# Single swaps in a minibinder against CsiE

The target was stationary phase inducible protein CsiE from Enterobacteriaceae.

Target sequence: MAVIFGAWLMQDNDLHEKQIVLLTDKNDALETHIEQQLRELTLLPLNIKRVSTLAFQKEGCPRGVALIVTPYATPLPLFSPPLIHADRALTAHQQQQIRKILES

Starting binder: HSPNAPPFFIIDEERDENGEPYLDVEMFAKVKGRWARYPFYFSNSEKGREFAAFQMRSFVELFRAAQ

The predicted pose of the binder on its target:
Amino acid sequence: MAVIFGAWLMQDNDLHEKQIVLLTDKNDALETHIEQQLRELTLLPLNIKRVSTLAFQKEGCPRGVALIVTPYATPLPLFSPPLIHADRALTAHQQQQIRKILES
Amino acid sequence: HSPNAPPFFIIDEERDENGEPYLDVEMFAKVKGRWARYPFYFSNSEKGREFAAFQMRSFVELFRAAQ
């Protein structure tokens, strides 16, 4: 009983991935670097979706997104999730804010 | 009837514990009777400040168009 119950609780807690949108355009090396930083930031399961800035502007933000990260300037729709705008890489301050957003 | 309240910003341009500068911008807007908070986190660099200004202008225009 206790082993089954403990396994069930662990599985239930791990079922919900946090969804991050990484907005992309021309600089694949920078985008890849930022994605790598995101994956190394936390042990939480993440689902990082790469969405072009053009598609994002036409279709808006996908449902259930916890965070938007991008090196590009692009307009956001109403009721967007938090935005991280990375110039060259995620700074230590930005990484701290991301952890707070993902672990809330 | 009640007019919509204008959006406003809280800008936190400081240094973290390690002395590294940051630029955090929170925008607050009231839409359909509810306040919403939109946090943006920029590098406090020339490019980061330019992007912050862009996002603030874009957001104001978006809410003006939605009125």
């Amino acid at each position: 009983m206790a082993v089954i119950f403990g396994a069930w609780l662990m599985q239930d807690n791990d079922l919900h991935e946090k969804q991050i949108v990484l907005l992309t355009d021309k600089n694949d090396a920078l985008e890849t670097h930022i994605e790598q930083q995101l994956r190394e930031l936390t042990l939480l399961p993440l689902n990082i979706k790469r969405v072009s800035t053009l598609a994002f502007q036409k279709e808006g933000c996908p449902r259930g997104v916890a965070l938007i990260v991008t090196p590009y300037a692009t307009p956001l729709p109403l009721f967007s999730p938090p935005l991280i705008h990375a110039d060259r890489a995620l700074t230590a301050h930005q990484q701290q804010q991301i952890r707070k957003i993902l672990e809330s | 009837h009640s007019p919509n309240a204008p959006p406003f910003f809280i800008i936190d341009e400081e240094r973290d514990e390690n002395g590294e500068p940051y630029l955090d911008v929170e925008m607050f807007a009231k839409v359909k009777g509810r306040w919403a908070r939109y946090p943006f986190y920029f590098s406090n660099s020339e490019k980061g400040r330019e992007f912050a200004a862009f996002q603030m202008r874009s957001f104001v225009e978006l809410f003006r168009a939605a009125q």

Every statement about binding here came from a predicted rating of the interface, and the structures too were computed rather than measured.

## 1. L62Y

Leu62, in the binder's helix, rested against target Leu78. Swapping it for tyrosine left predicted binding about the same, so the starting sequence remained the working design. Tyr62 also touched Leu78, suggesting that the larger ring added little. Elsewhere, binder Ser43 picked up hydrogen bonds to target His85 and Asp87, with no net benefit.

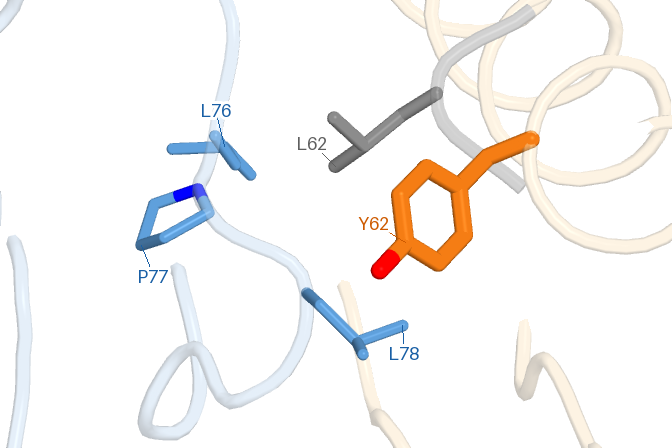
L62Y, with the old side chain in gray, the new one in orange, and target Leu76, Pro77 and Leu78 in blue. Only one of the repeated predictions is pictured each time, with dashes for its possible hydrogen bonds; the text follows the consensus of the predictions, so the two can differ.

## 2. F51L

The binder's helix residue Phe51 lay against target Ala73 and His85. Leucine here was predicted to weaken binding greatly. It reached the same partners, although binder Ser45 lost its hydrogen bond to target Asp87. A broad, flat ring probably covered this surface better than a smaller, branched side chain.

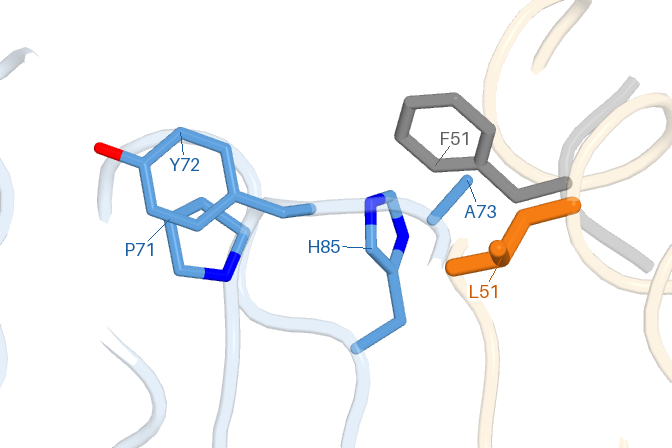
F51L beside target Pro71, Tyr72, Ala73 and His85.

## 3. Y41E

Tyr41, on the binder's third strand, made backbone hydrogen bonds to target Leu83, His85 and Gln94 and leaned on Ile84 and Gln97. With glutamate, predicted binding was much weaker. The strand pairing survived and Glu41 hydrogen-bonded to target His93, but the Ile84, Gln94 and Gln97 contacts disappeared. A carboxylate was likely a poor cover for nonpolar Ile84.

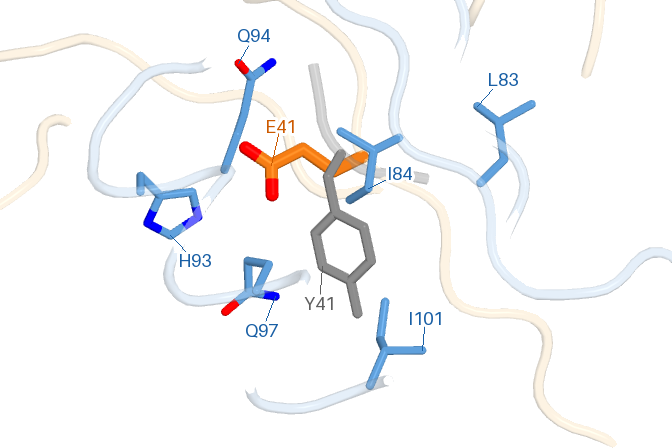
Y41E with target Ile84, His93, Gln94 and Gln97.

## 4. S45Y

Ser45, in a binder loop, hydrogen-bonded to target Asp87. The tyrosine swap was predicted to destabilize the complex severely. The mutant could not be placed reliably on the target, so its contacts were unknown. One possibility is that the ring did not fit where the small hydroxyl had.

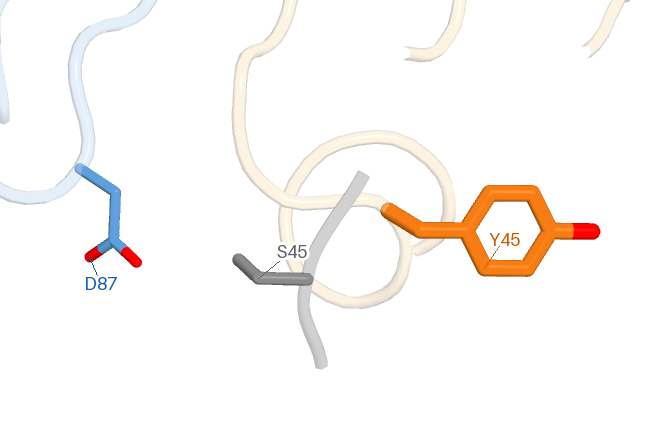
S45Y overlaid on the earlier design's pose, near target Asp87.

## 5. F40M

Phe40, on the binder's third strand, touched target Leu76 and Leu83. Methionine was predicted to strengthen binding, and this mutant became the working design. Met40 kept only the Leu83 contact, so the contacts alone did not explain the gain. Its flexible, nonpolar chain may have let the surrounding residues settle better.

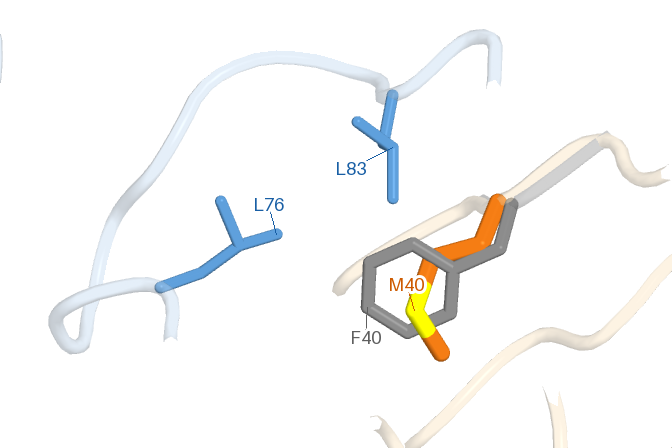
F40M next to target Leu76 and Leu83.

## 6. Y41Q

Binder Tyr41, paired with the target strand and lying over its Ile84 and nearby Gln97, was changed to glutamine. Predicted binding was weaker. Gln41 preserved the pairing, touched target Ile84 and Gln94 and hydrogen-bonded to His93, but no longer reached Gln97. As with glutamate, a new polar bond apparently could not replace the ring.

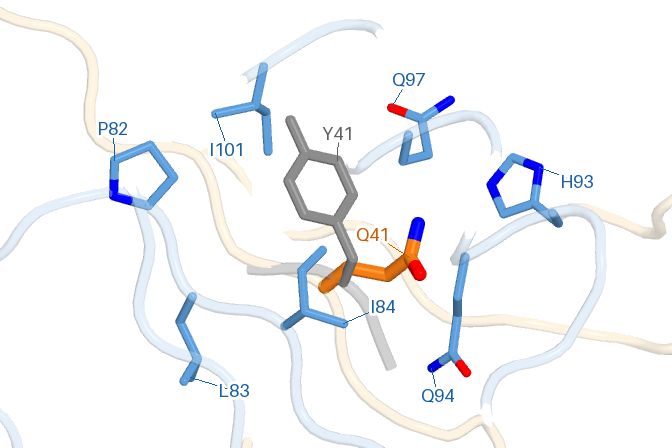
Y41Q among target Ile84, His93, Gln94 and Gln97.

## 7. M40T

Met40 of the working design sat against target Leu83. Threonine in its place was predicted to be very harmful. Thr40 still met Leu83, but binder Phe59 lost contact with target Leu76. Shorter and more polar than methionine or phenylalanine, threonine probably left this hydrophobic cluster underfilled.

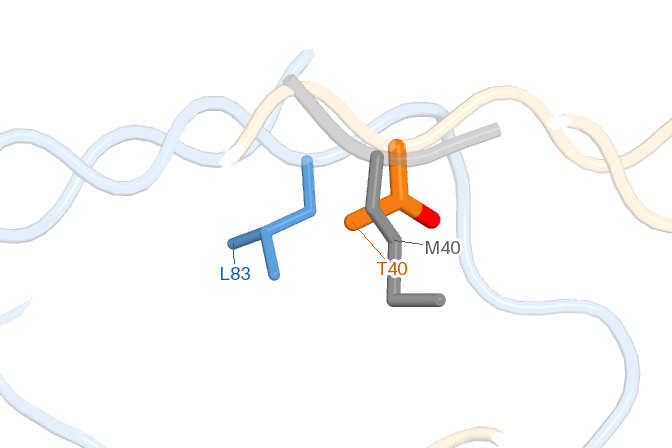
M40T beside target Leu83.

## 8. L62Q

In the working design, binder Leu62 touched target Pro77 and Leu78. Glutamine was predicted to stabilize the complex, and the swap was carried forward alongside F40M.

Gln62 retained those contacts and added hydrogen bonds to the backbone of target Leu76 and Leu78. Farther away, binder Ser43 gained backbone pairing with target His85, while some other contacts lapsed. The likely advantage was an amide that could satisfy the target loop's exposed backbone, which neither leucine nor tyrosine had done.

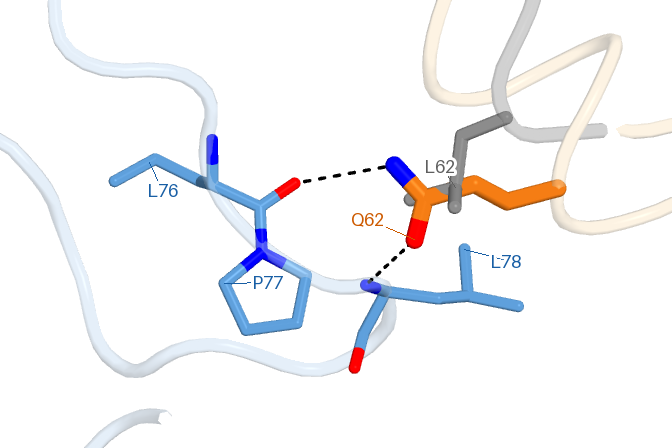
L62Q with target Leu76, Pro77 and Leu78.

## 9. F51I

Binder Phe51 now contacted target Ala73, Thr74, Leu83 and His85. The isoleucine mutant was predicted to bind more weakly. Ile51 held on to Ala73 and His85 but lost Thr74 and Leu83. Like leucine, it offered hydrophobicity but seemingly lacked the ring's reach.

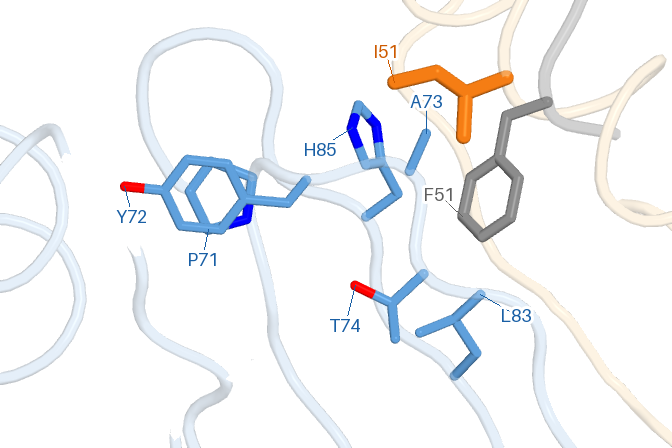
F51I near target Ala73, Thr74, Leu83 and His85.

## 10. G48A

Gly48, in the binder's helix, only grazed target His85 and Asp87. Alanine was predicted to be harmless but no help, and it was not kept. Ala48 remained just as peripheral, so there appeared to be room for a methyl group but little for it to do.

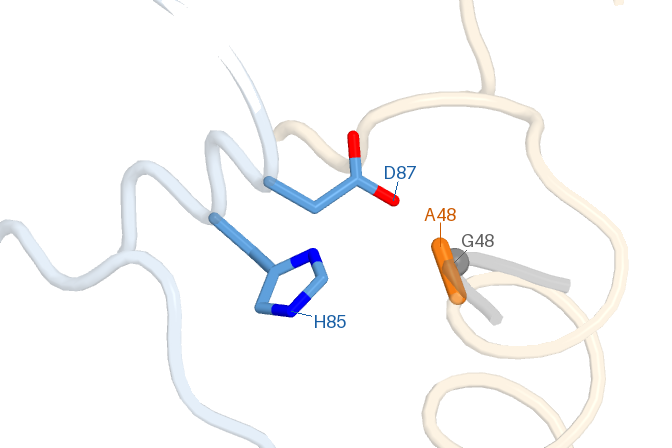
G48A near target His85 and Asp87.

## 11. D16W

Asp16, on the binder's first strand, made marginal contact with target Ala92 and His93. Predicted binding hardly moved with tryptophan, and the working design stayed as it was. Trp16 lay against target Ala92, His93 and Gln96, while binder Glu20 came away from target Thr91. These changes may have cancelled, or this edge may have mattered little.

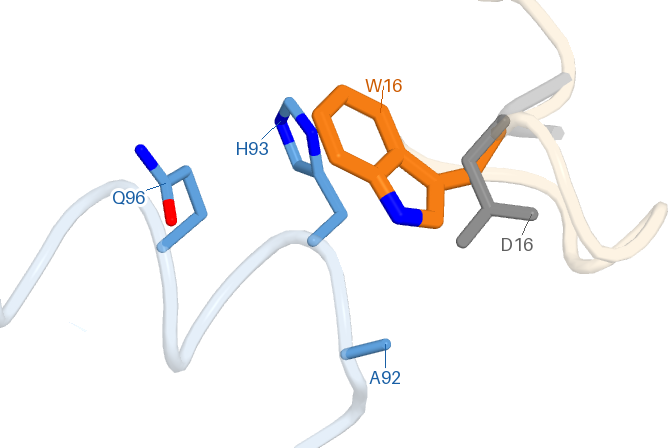
D16W alongside target Ala92, His93 and Gln96.

## 12. F51R

Arginine replaced binder Phe51, whose ring spanned target Ala73, Thr74, Leu83 and His85. The swap was predicted to weaken binding. Arg51 touched only Ala73 and His85, and binder Ser43 lost its backbone pairing with His85. Taken with leucine and isoleucine, this suggested that the site favored aromatic shape over length or hydrophobicity alone.

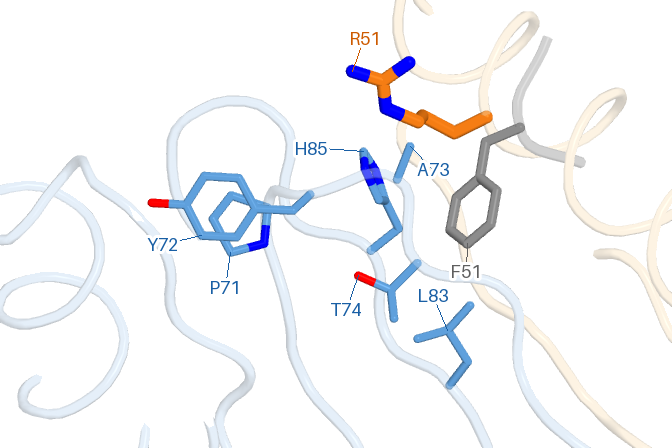
F51R with target Ala73, Thr74, Leu83 and His85.

## 13. Y41L

Binder Tyr41, still resting on target Ile84 and Gln97, was swapped for leucine. This was predicted to destabilize the complex. Leu41 maintained those contacts and the strand pairing, and even touched target Gln94, so no lost contact accounted for the drop. The missing aromatic face, common to the glutamate, glutamine and leucine mutants, was a plausible cause.

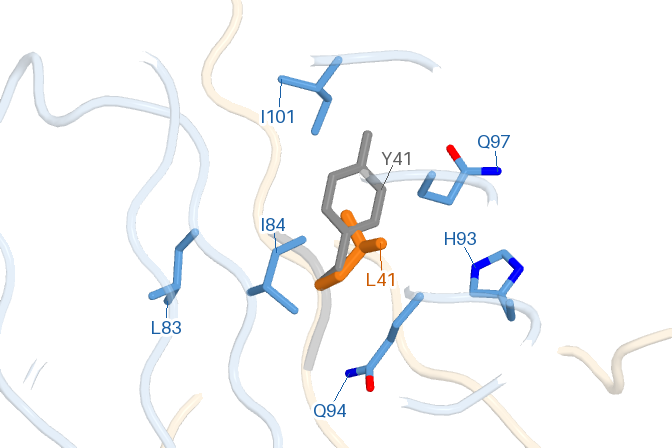
Y41L beside target Ile84, Gln94 and Gln97.

## 14. Y38W

Tyr38, on the binder's third strand, leaned on target Phe79. Tryptophan was predicted to be roughly neutral and was not adopted. Trp38 met the same partner and nothing new, so the extra ring area presumably went unused.

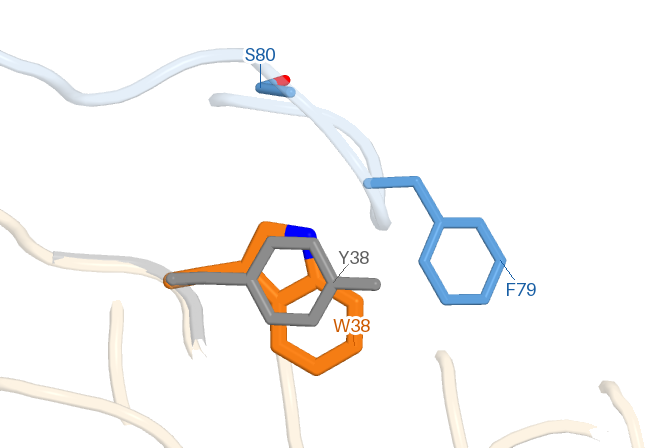
Y38W next to target Phe79 and Ser80.

## 15. D24R

Asp24, on the binder's second strand, sat against target His93 and hydrogen-bonded to it. Predicted binding was far weaker with arginine. No trustworthy bound arrangement emerged, which left the reason uncertain. A short carboxylate is a good partner for histidine, whereas a long, positive side chain could have crowded or repelled it.

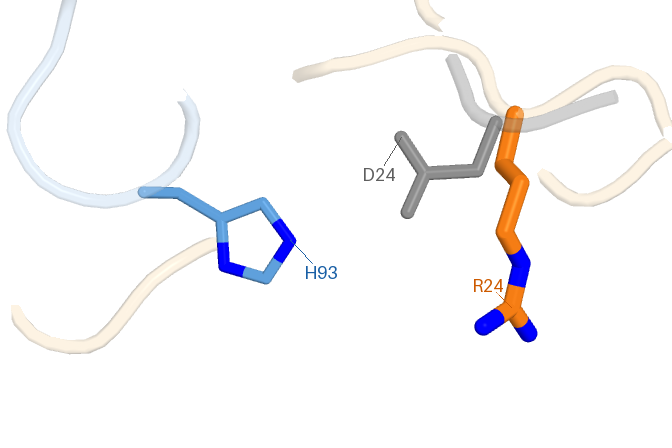
D24R with target His93.

## 16. S43E

Binder Ser43, in the loop after the third strand, formed a hydrogen-bond network with target His85 and Asp87, involving both backbone and side chains. Glutamate was predicted to weaken binding sharply.

Glu43 kept the backbone pairing with His85 and bonded to the backbone of target Asp87 and Arg88. However, it lost the bond to the Asp87 side chain and put a negative charge next to it. Trading a hydrogen bond for repulsion probably did much of the damage.

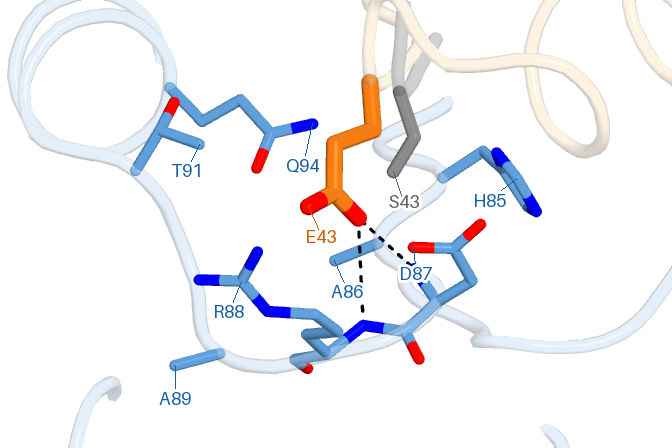
S43E among target His85, Asp87 and Arg88.

## 17. S43P

The same binder serine, bonded to target His85 and Asp87, was changed to proline. The swap was predicted to be harmful. Pro43 touched both residues but hydrogen-bonded to neither. Proline has no backbone NH or hydroxyl to donate, which likely explained the loss, and its lack of charge may be why it cost less than glutamate.

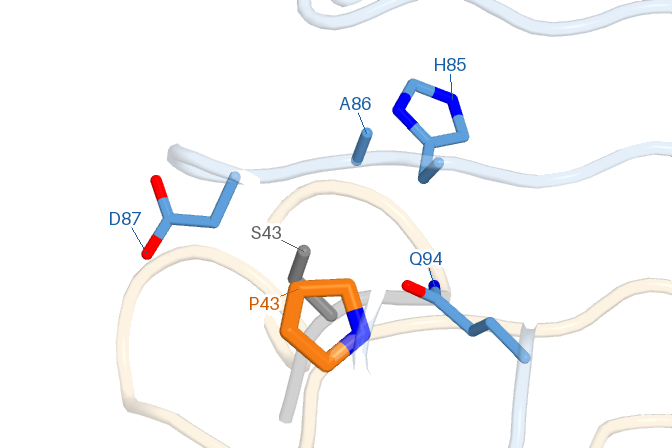
S43P near target His85, Ala86 and Asp87.

## 18. Y38I

Binder Tyr38, whose partner was target Phe79, was replaced with isoleucine. Predicted binding was stronger, and the swap joined the working design.

Ile38 contacted target Leu78 and Ser80 instead, while binder Arg34 came to lie against Phe79 and binder Gln55 against target Pro75. The compact, branched side chain may have fitted this loop better than tyrosine or tryptophan, and isoleucine also suits a strand.

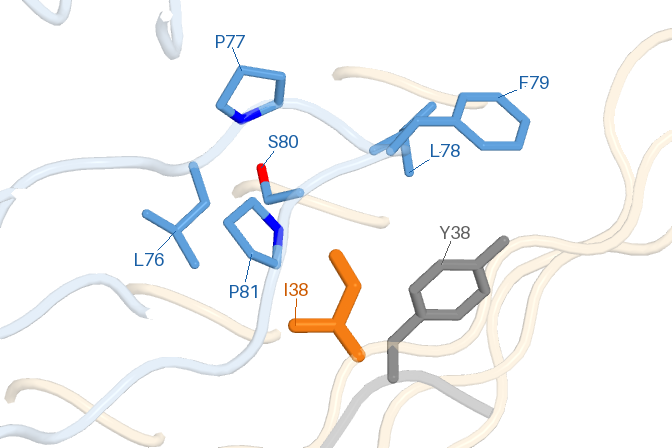
Y38I with target Leu78, Phe79 and Ser80.

## 19. K47Y

Lys47, in the binder's helix, scarcely reached target His85 and Asp87. With tyrosine, predicted binding was essentially unchanged, so lysine stayed. Tyr47 touched target Ala73, His85 and Asp87 and hydrogen-bonded to the Ala73 backbone. Why these added contacts brought no benefit was unclear.

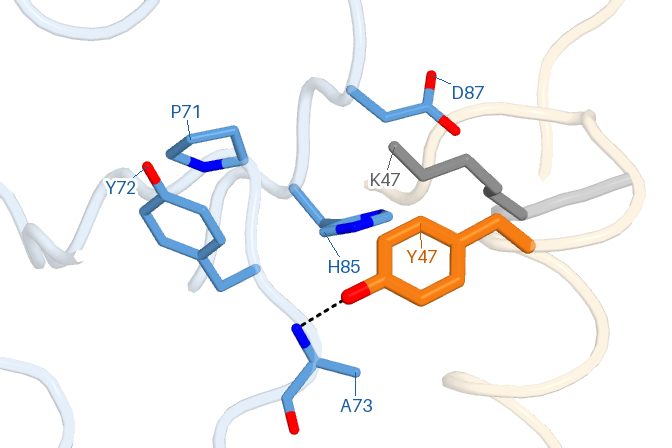
K47Y beside target Ala73, His85 and Asp87.

## What the predictions favored

The best design combined F40M, L62Q and Y38I, and its predicted binding was much stronger than that of the start, with a confidently modelled interface.

Final binder: HSPNAPPFFIIDEERDENGEPYLDVEMFAKVKGRWARIPMYFSNSEKGREFAAFQMRSFVEQFRAAQ

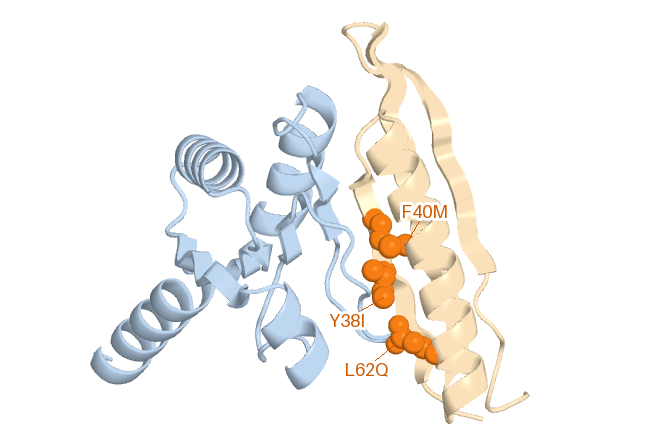
The final complex, with the target in pale blue, the binder in pale orange and the side chains that differ from the start as orange spheres.

The predictions favored a binder strand paired with the target's, joining the backbone of binder Pro39, Tyr41 and the adjoining Ser43 to target Leu83 and His85. Around that pairing, they preferred aromatic rings at binder Tyr41, over target Ile84 and Gln97, and at binder Phe51, between target Ala73 and His85. Every replacement tried at these positions was nonaromatic, and each was predicted to weaken binding.

Toward the target's Leu76 to Leu83 stretch, fit seemed to count for more than bulk. The preferred binder residues were a long, flexible methionine at 40, a branched isoleucine at 38 and a glutamine at 62 that could bond to the target backbone. Small polar side chains were favored elsewhere, with binder Ser43 and Ser45 facing target Asp87, and binder Asp24 facing target His93.

The binder swaps that the predictions argued against were losing either key ring, threonine at 40, an acid or proline at 43, a bulky ring at 45 and charge reversal at 24. Extra aromatic contacts at binder positions 16 and 47 were tolerated but brought no predicted gain.